The target was the L,D-transpeptidase YkuD from Bacillales.

Target sequence: MKWILSLLLMLPLWPLQVQAQPQSVKPGDPFIIINKANNKLAFIDDNEVKEILPVGTGKSQELTPEGIFTVKVKAVNPYYRKKNIPGGDPRNPLGSRWIGFDARNTDGRIYGIHGTNQPSSIGKYISNGCVRMHKSDVERLYEKVPIGTKVLITISNEDFKTLAKKNGAIK

Starting nanobody, numbered sequentially along the chain: QVQLQESGGGLVQAGGSLRLSCAASGSSFSDYYNGWYRQAPGKQREFVAISDDEYNYYAGSVKGRFTISRDNAKNTVYLQMNSLEPEDTAVYYCNVHDVDDSYWGQGTQVTVSA

In silico complex, binder last:
């Protein structure tokens, strides 16, 4: 009976230690960096910066959360539930794509990267938390971003290659 | 054109409870995401909770202690705050927003004494 207790003590510690990795992004993984300092999004893949695209972000710093998040939900022509606007309707402020992430412990249905029916808002601090993109940009990004992709949202003076290296997406 | 008024703040001892209310005029809460934020002296305003009608989400520091709810018939959102700690001391702000519009209340003070 005493030897069974010794085996149980070793098993619970082993799995927990494997999960203590501080960075979850590896070189060559798809990775998104949004820099609120210049309202640009970088798409990182294949160990390089693939694209740098303009975005619209929150009116104030606390509206667009900073941190590292995970893409949880994707939708083509998302339904806008708050105003009952169908996907594909010109009045739909989400535009043609939704790439939702788990900011603030949400499940990808509140915070996301999406299109817009107001393209003049791109490059400005005018959203209420989400990240807005031009239609063609979000459609192209959507095709390259699988569920599970990490998203860094930050304020930085560093360029995207440096940010990607610091976060492990580029060697 | 939405106006928000918070109420229910006050002084409470650690471990105590408060219920904040946020009444809206000019539009229905059902047209918006509803949220609570707070600001301690000398700090930036920080997220507390948000609701999308079906689901409620909380900052890690308040999860399990705070509950957001609403009464659409009264056009009012609530924040039930239990097991209060001195670190919860702040001005609490109600927010409503959708993709295009955002409105804030003037705030209500919550002070938690040791």
């Amino acid at each position: 009976m005493k030897w069974i207790l010794s085996l149980l003590l070793m098993l619970p510690l082993w799995p927990l230690q494997v999960q203590a990795q501080p960075q979850s992004v590896k070189p060559g993984d798809p990775f998104i960096i949004i820099n609120k300092a210049n309202n640009k999004l970088a798409f990182i893949d294949d160990n390089e910066v693939k694209e740098i695209l303009p975005v619209g972000t929150g009116k104030s710093q606390e509206l667009t959360p900073e941190g590292i998040f995970t893409v949880k939900v994707k939708a083509v022509n998302p339904y806008y539930r708050k105003k009952n606007i169908p996907g594909g309707d010109p009045r739909n402020p989400l535009g043609s794509r939704w790439i939702g992430f788990d900011a603030r412990n949400t499940d990808g249905r509140i915070y996301g990267i999406h299109g817009t029916n107001q393209p003049s808002s791109i490059g400005k601090y005018i959203s209420n938390g989400c990240v807005r993109m031009h239609k063609s940009d979000v459609e192209r990004l959507y095709e390259k971003v699988p569920i599970g992709t990490k998203v860094l949202i930050t304020i930085s003076n560093e360029d995207f290659k440096t940010l990607a290296k610091k976060n492990g997406a580029i060697k | 054109q939405v106006q928000l008024q918070e109420s229910g703040g006050g002084l409470v001892q650690a471990g105590g409870s408060l219920r904040l209310s946020c009444a809206a005029s000019g539009s229905s809460f059902s047209d918006y995401y509803n949220g609570w934020y707070r600001q301690a002296p000398g700090k930036q305003r920080e997220f507390v909770a948000i609701s999308d009608d079906e689901y409620n989400y909380y900052a890690g520091s308040v999860k399990g202690r705070f509950t957001i709810s609403r009464d659409n018939a009264k056009n009012t959102v609530y924040l039930q705050m239990n097991s209060l700690e001195p670190e919860d001391t702040a001005v609490y702000y109600c927010n409503v927003h959708d993709v295009d519009d955002s409105y804030w209340g003037q705030g209500t003070q919550v002070t938690v004494s040791a």

All structures and mutation effects were inferred from computer models of the interface, not measured.

## Variant 1: Tyr57 to Leu

Changing Tyr57 to Leu in the binder's CDR2 loop weakened predicted binding. The tyrosine had rested against the target's Asn105, Thr106 and Ile110, a partly polar patch. Leucine offers no hydrogen-bonding group, which may have mattered, but the variant could not be placed reliably on the target, so its contacts were unknown.

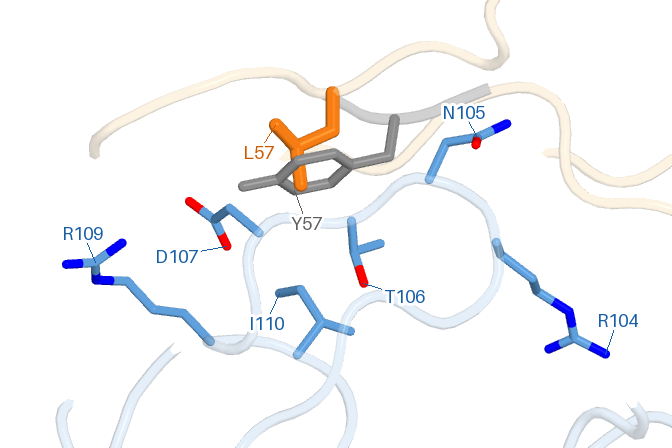
Tyr57 to Leu, with the old side chain in gray, the new one in orange, and target residues including Asn105, Thr106 and Ile110 in blue. Dashes in these pictures mark polar contacts in a single prediction; some don't hold up in repeat predictions, and the text doesn't count them.

## Variant 2: His97 to Lys

In CDR3, His97 to Lys left predicted affinity about the same. Lysine kept the histidine's contact with target Asn128 and added a hydrogen bond to its backbone, while binder Asp52 gained a salt bridge to target Arg81. However, the new positive charge lay near target Arg104, and repulsion may have offset those additions. The mutation was not kept.

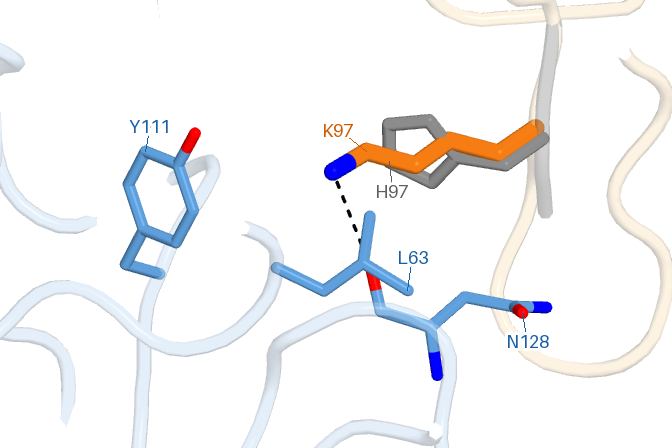
His97 to Lys beside target Leu63, Tyr111 and Asn128.

## Variant 3: Ser30 to Asn

The predicted effect of Ser30 to Asn, in CDR1, was neutral, and serine stayed. Both residues only grazed target Lys82, so the larger amide apparently found little to engage. A hydrogen bond from binder Tyr37 to target Arg104 disappeared without evident cost.

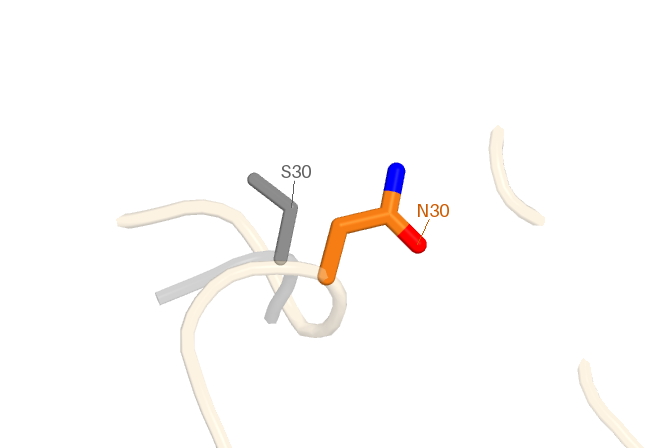
Ser30 to Asn, with no target residue near enough to be drawn.

## Variant 4: Ser102 to Asp

Ser102 to Asp, in CDR3, produced a predicted loss. The serine had sat at the edge of the interface, just brushing target Lys59 and Asn128. An acid near a lysine might seem attractive, but no dependable model of the complex emerged to show such a pairing. One possible drawback was adding negative charge to a loop already carrying Asp98, Asp100 and Asp101.

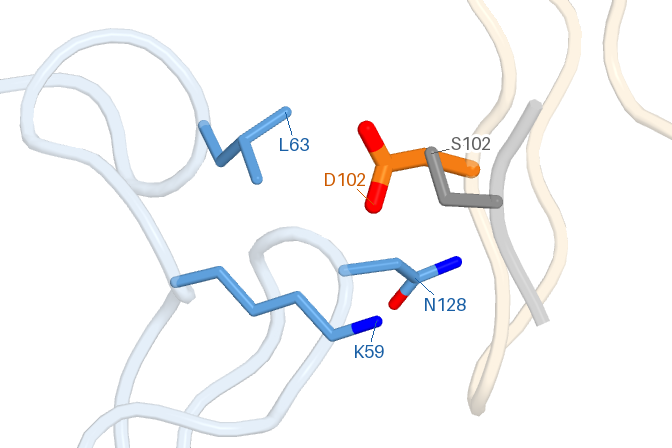
Ser102 to Asp near target Lys59, Leu63 and Asn128.

## Variant 5: Ala59 to Phe

The calculation disfavored Ala59 to Phe in CDR2. Alanine had made no consistent contact with the target, and the variant's binding position was uncertain, so contacts did not explain the loss. The starting design remained the current lead.

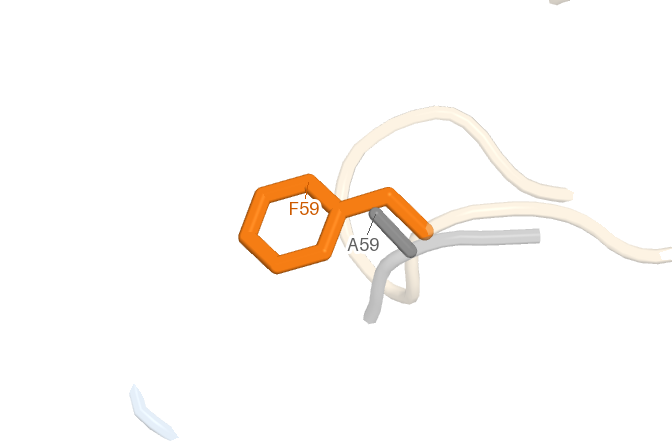
Ala59 to Phe, with no target residue within drawing range.

## Variant 6: Tyr57 to Thr

Tyr57 to Thr brought a large predicted gain and became the current lead. Threonine gave up the ring's contacts with target Thr106 and Ile110, stayed against Asn105, and formed a hydrogen bond to the backbone of Arg104. Since leucine had been disfavored here, removing the ring seemed insufficient: the site probably suited a short side chain with a hydroxyl.

Other contacts shifted too. Binder Tyr37 met target Leu63, binder Ile50 met target Tyr111, and binder Asp52 left target Ile110 for a salt bridge with Arg81. Target Lys82 lost its salt bridge to binder Asp53 but was also relieved of the nearby positive charge of binder Arg70.

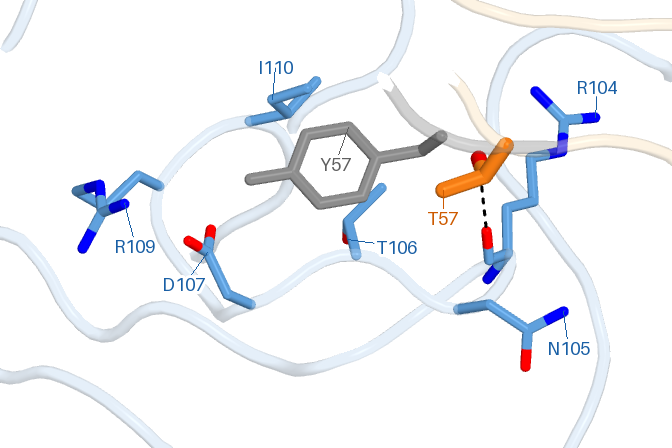
Tyr57 to Thr among target residues including Arg104, Asn105, Thr106 and Ile110.

## Variant 7: Ser102 to Asn

Predicted affinity fell with Ser102 to Asn, which was set aside. Asparagine pressed against target Asn128 more fully than serine had, and binder Asp53 gained a salt bridge to target Arg81. Yet binder Tyr37, Ile50 and Val99 lost their respective contacts with target Leu63, Tyr111 and Leu94. That hydrophobic packing may have been worth more than the additions.

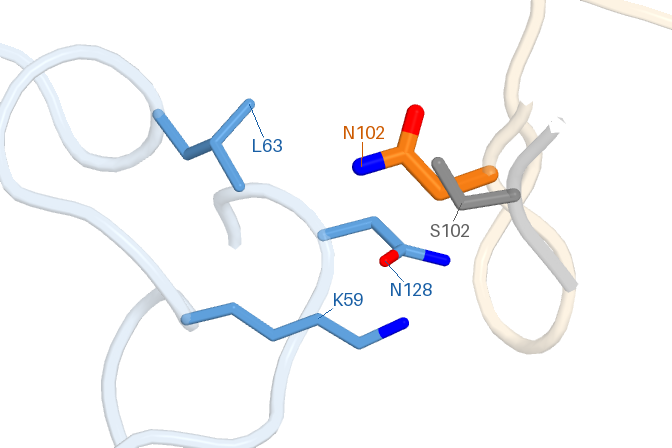
Ser102 to Asn with target Lys59, Leu63 and Asn128.

## Variant 8: Asp98 to Asn

Asp98 to Asn, in CDR3, strengthened predicted binding and was carried forward. The amide preserved the hydrogen bond to target Tyr80, the packing against Tyr80 and Lys82, and a main-chain hydrogen bond to Asn128. It lost the salt bridge to target Lys83, but binder Asp100 took over that partner. Binder Asp53 also paired with target Arg81, while binder Tyr37 left target Leu63. The acidic loop may have had charge to spare, making a neutral residue of similar shape a better fit.

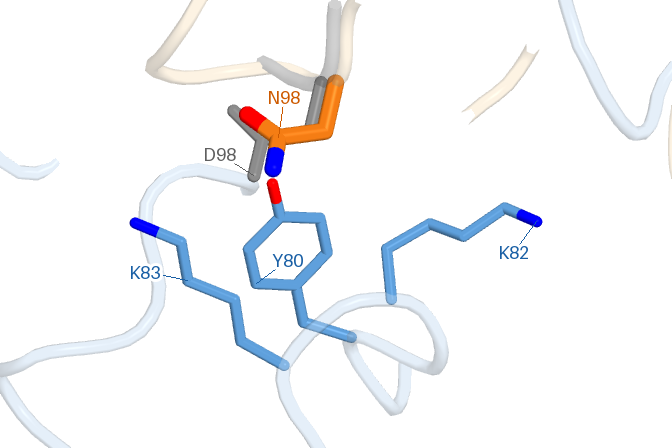
Asp98 to Asn beside target Tyr80, Lys82 and Lys83.

## Variant 9: Ser102 to Asn

Made alongside Asn98, Ser102 to Asn had a negative predicted effect and was dropped. Serine's glancing contacts with target Lys59 and Asn128 again gave way to firmer packing on Asn128. This time nothing was lost elsewhere, so the contacts did not explain the result, and the packing lost in variant 7 was probably not the whole story.

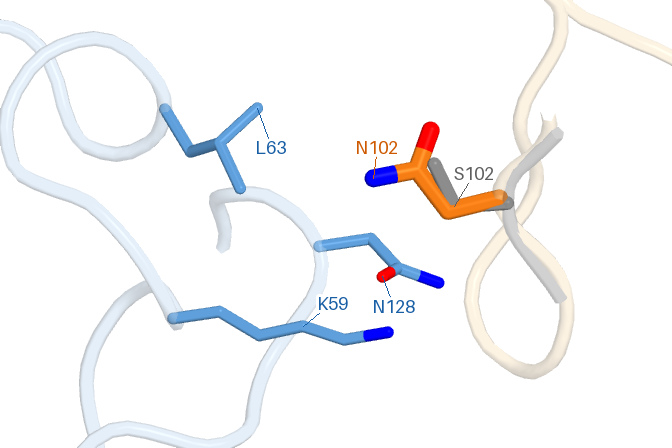
Ser102 to Asn near target Lys59, Leu63 and Asn128.

## Variant 10: Ser102 to Thr

With Ser102 to Thr, predicted binding was weaker than for the current lead. Threonine keeps the hydroxyl and adds a methyl group, and it settled against both target Lys59 and Asn128. Meanwhile, binder Asp53 lost its salt bridge to target Arg81, a possible cost. As with asparagine, closer contact at this edge brought no benefit.

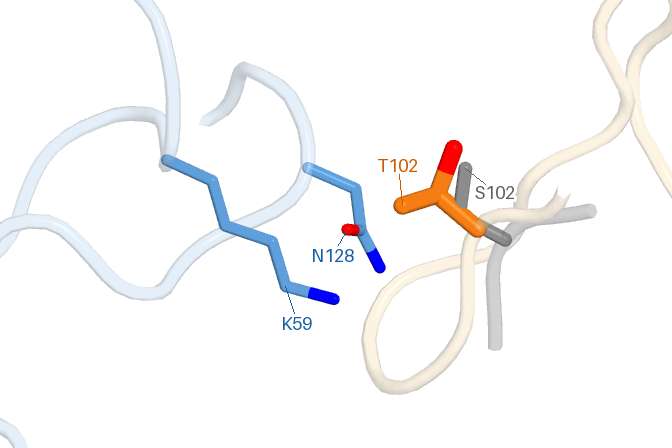
Ser102 to Thr beside target Lys59 and Asn128.

## Variant 11: Asp101 to Glu

Asp101 to Glu, in CDR3, made little difference to predicted affinity and was not adopted. Either acid formed a salt bridge with target Lys83 and used its main chain to hydrogen-bond with Asn128. The flexible lysine could presumably accommodate the extra length.

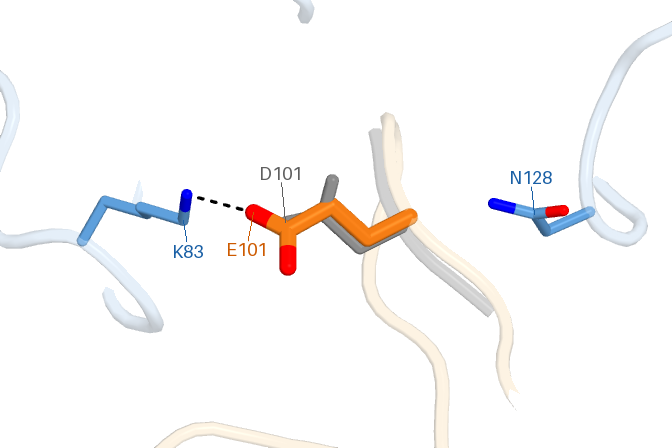
Asp101 to Glu with target Lys83 and Asn128.

## Variant 12: Asp52 to Gly

A large predicted loss followed Asp52 to Gly in CDR2, so aspartate stayed. It had formed salt bridges with target Arg81 and Lys82, whereas glycine merely skimmed Ile110. Binder Tyr55 also lost contacts with target Asn105 and Ile110, and binder Trp104 left target Leu63. New contacts, including one between binder Asp53 and target Lys82, did not compensate. The carboxylate probably anchored CDR2 to this basic patch, and glycine may also have loosened the loop.

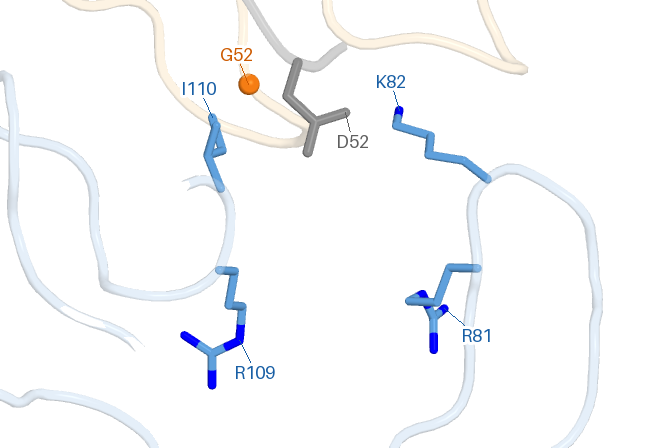
Asp52 to Gly near target Arg81, Lys82, Arg109 and Ile110.

## Variant 13: Tyr32 to Asp and Asp100 to Leu

Together, Tyr32 to Asp in CDR1 and Asp100 to Leu in CDR3 were strongly disfavored by the calculation, and neither was kept. The main chain of Tyr32 had hydrogen-bonded to target Lys82, while Asp100 had paired with target Lys83 and touched Pro93. Leucine could not retain that salt bridge, but with no trustworthy structure and no single mutations to compare, the loss could not be assigned to either change.

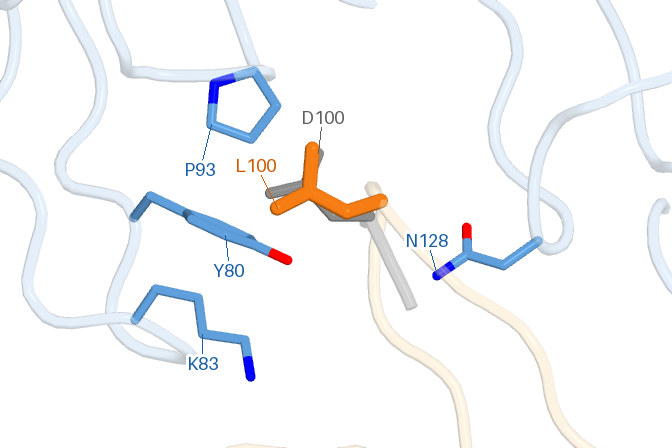
Asp100 to Leu among target Tyr80, Lys83, Pro93 and Asn128.

## Variant 14: Tyr55 to Leu

Predicted affinity rose with Tyr55 to Leu in CDR2, making this the current lead. Tyrosine had hydrogen-bonded to the backbone of target Asn105 and Asp107 and lain against Thr106, Asp107 and Ile110. Leucine retained only the Thr106 contact, so the contacts alone did not explain the gain. Perhaps the bulky ring had been awkward to accommodate.

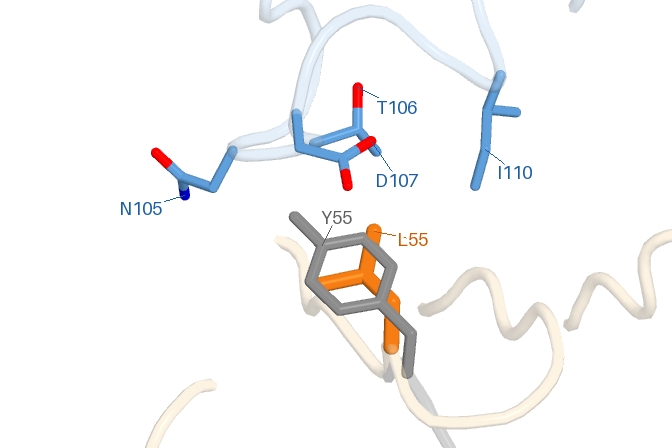
Tyr55 to Leu beside target Asn105, Thr106, Asp107 and Ile110.

## Variant 15: Ser102 to Asn

With Leu55 present, Ser102 to Asn left predicted binding essentially unchanged, and serine was retained. Asparagine leaned on target Asn128 just as in its earlier, disfavored appearances. Its cost therefore seemed to depend on the rest of the binder.

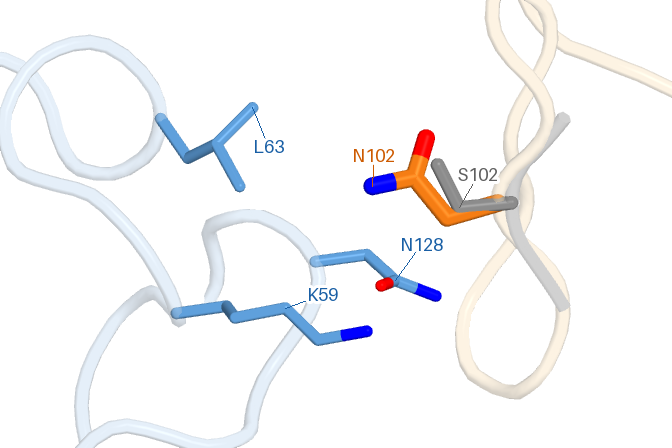
Ser102 to Asn alongside target Lys59, Leu63 and Asn128.

## Variant 16: Tyr33 to Leu

Tyr33 to Leu, in CDR1, sharply lowered predicted affinity and was discarded. Tyrosine had spanned target Lys82 and Ile110 and hydrogen-bonded to the backbone of Arg109. Leucine reached only Ile110. New hydrogen bonds from binder Ser30 to target Lys82 and from binder His97 to target Asn128 did not make up the difference. Unlike position 55, this site appeared to need the ring's reach, its hydroxyl, or both.

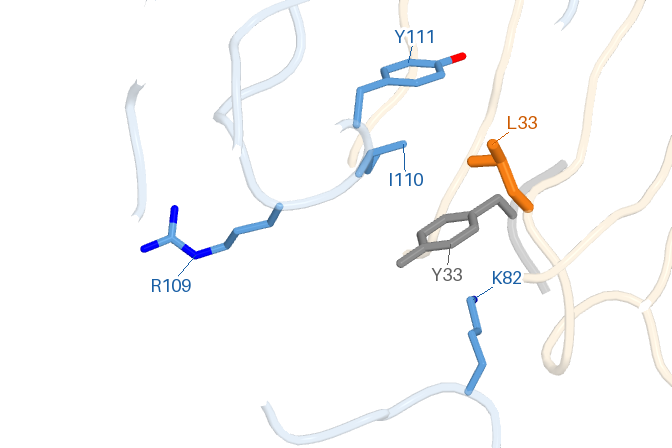
Tyr33 to Leu among target Lys82, Arg109, Ile110 and Tyr111.

## Variant 17: His97 to Phe and Val99 to Ile

Combining His97 to Phe with Val99 to Ile in CDR3 gave a predicted gain, and both entered the current lead. Phenylalanine kept the contact with target Asn128 and added Ile110. Isoleucine kept valine's contacts with target Tyr80 and Pro93 and reached Leu94, although its main chain no longer bonded to Asn128.

Elsewhere, binder Ile50 met target Ile110, and binder Ser30 and Asp100 gained hydrogen bonds to target Lys82 and Tyr80, respectively. Fuller hydrophobic packing was a plausible cause, but neither mutation was tested alone.

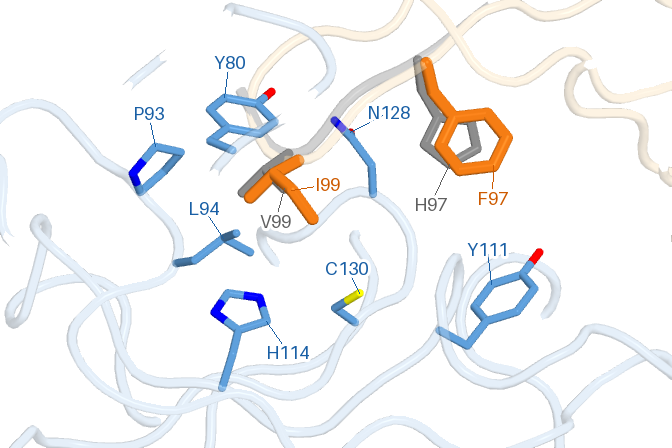
His97 to Phe and Val99 to Ile with target residues including Tyr80, Pro93, Leu94 and Asn128.

## Variant 18: Thr57 to Gln and Phe97 to Pro

Predicted binding was far weaker with Thr57 to Gln and Phe97 to Pro, and the current lead stood. The new complex was too uncertain to interpret. The longer glutamine may have disrupted threonine's fit against target Arg104 and Asn105. Proline removed the ring that had touched target Ile110 and Asn128, and it could have distorted CDR3. Either or both could have been responsible.

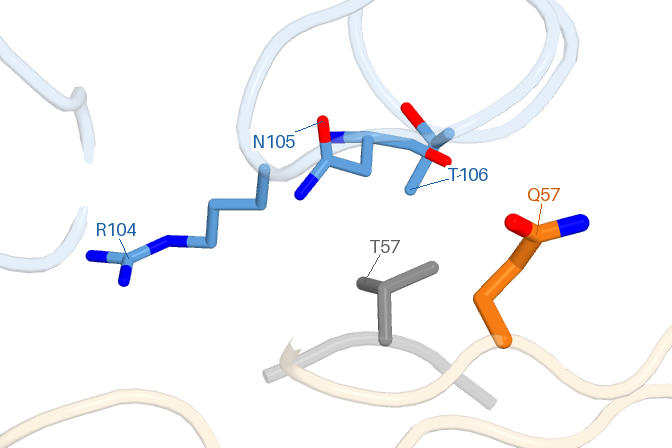
Thr57 to Gln near target Arg104, Asn105 and Thr106.

## The final design

Variant 17 was the best overall, with a large predicted gain over the start. It carried Tyr55 to Leu, Tyr57 to Thr, His97 to Phe, Asp98 to Asn and Val99 to Ile.

Final sequence: QVQLQESGGGLVQAGGSLRLSCAASGSSFSDYYNGWYRQAPGKQREFVAISDDELNTYAGSVKGRFTISRDNAKNTVYLQMNSLEPEDTAVYYCNVFNIDDSYWGQGTQVTVSA

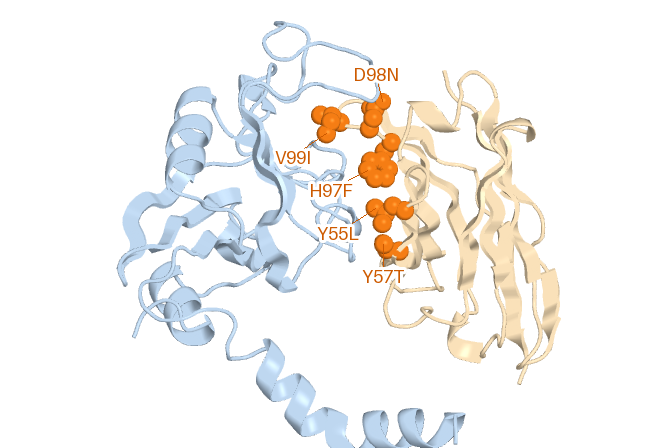
The final complex, with the target in pale blue, the binder in pale orange, and side chains that differ from the start as orange spheres.

## What this target wants from a binder

In CDR1 and CDR2, the predictions favored an acid at binder position 52 facing target Arg81 and Lys82, a tyrosine at 33 spanning target Lys82 and Ile110, and a small hydroxyl-bearing threonine at 57 against the backbone of target Arg104. At binder position 55, they preferred leucine to tyrosine.

In CDR3, they favored hydrophobic Phe97 and Ile99 as a pair, reaching target Ile110, Tyr80, Pro93 and Leu94. A neutral amide suited binder position 98, while acids at 100 and 101 met target Lys83. The binder's framework residues Tyr37, Gln44, Arg45, Phe47 and Trp104 covered target Gln61 through Leu63 and Arg104, but were never varied.

The predictions argued against removing the binder's acid at 52 or tyrosine at 33, placing leucine at 57 or phenylalanine at 59, and enlarging Ser102, where added contact never produced a predicted gain.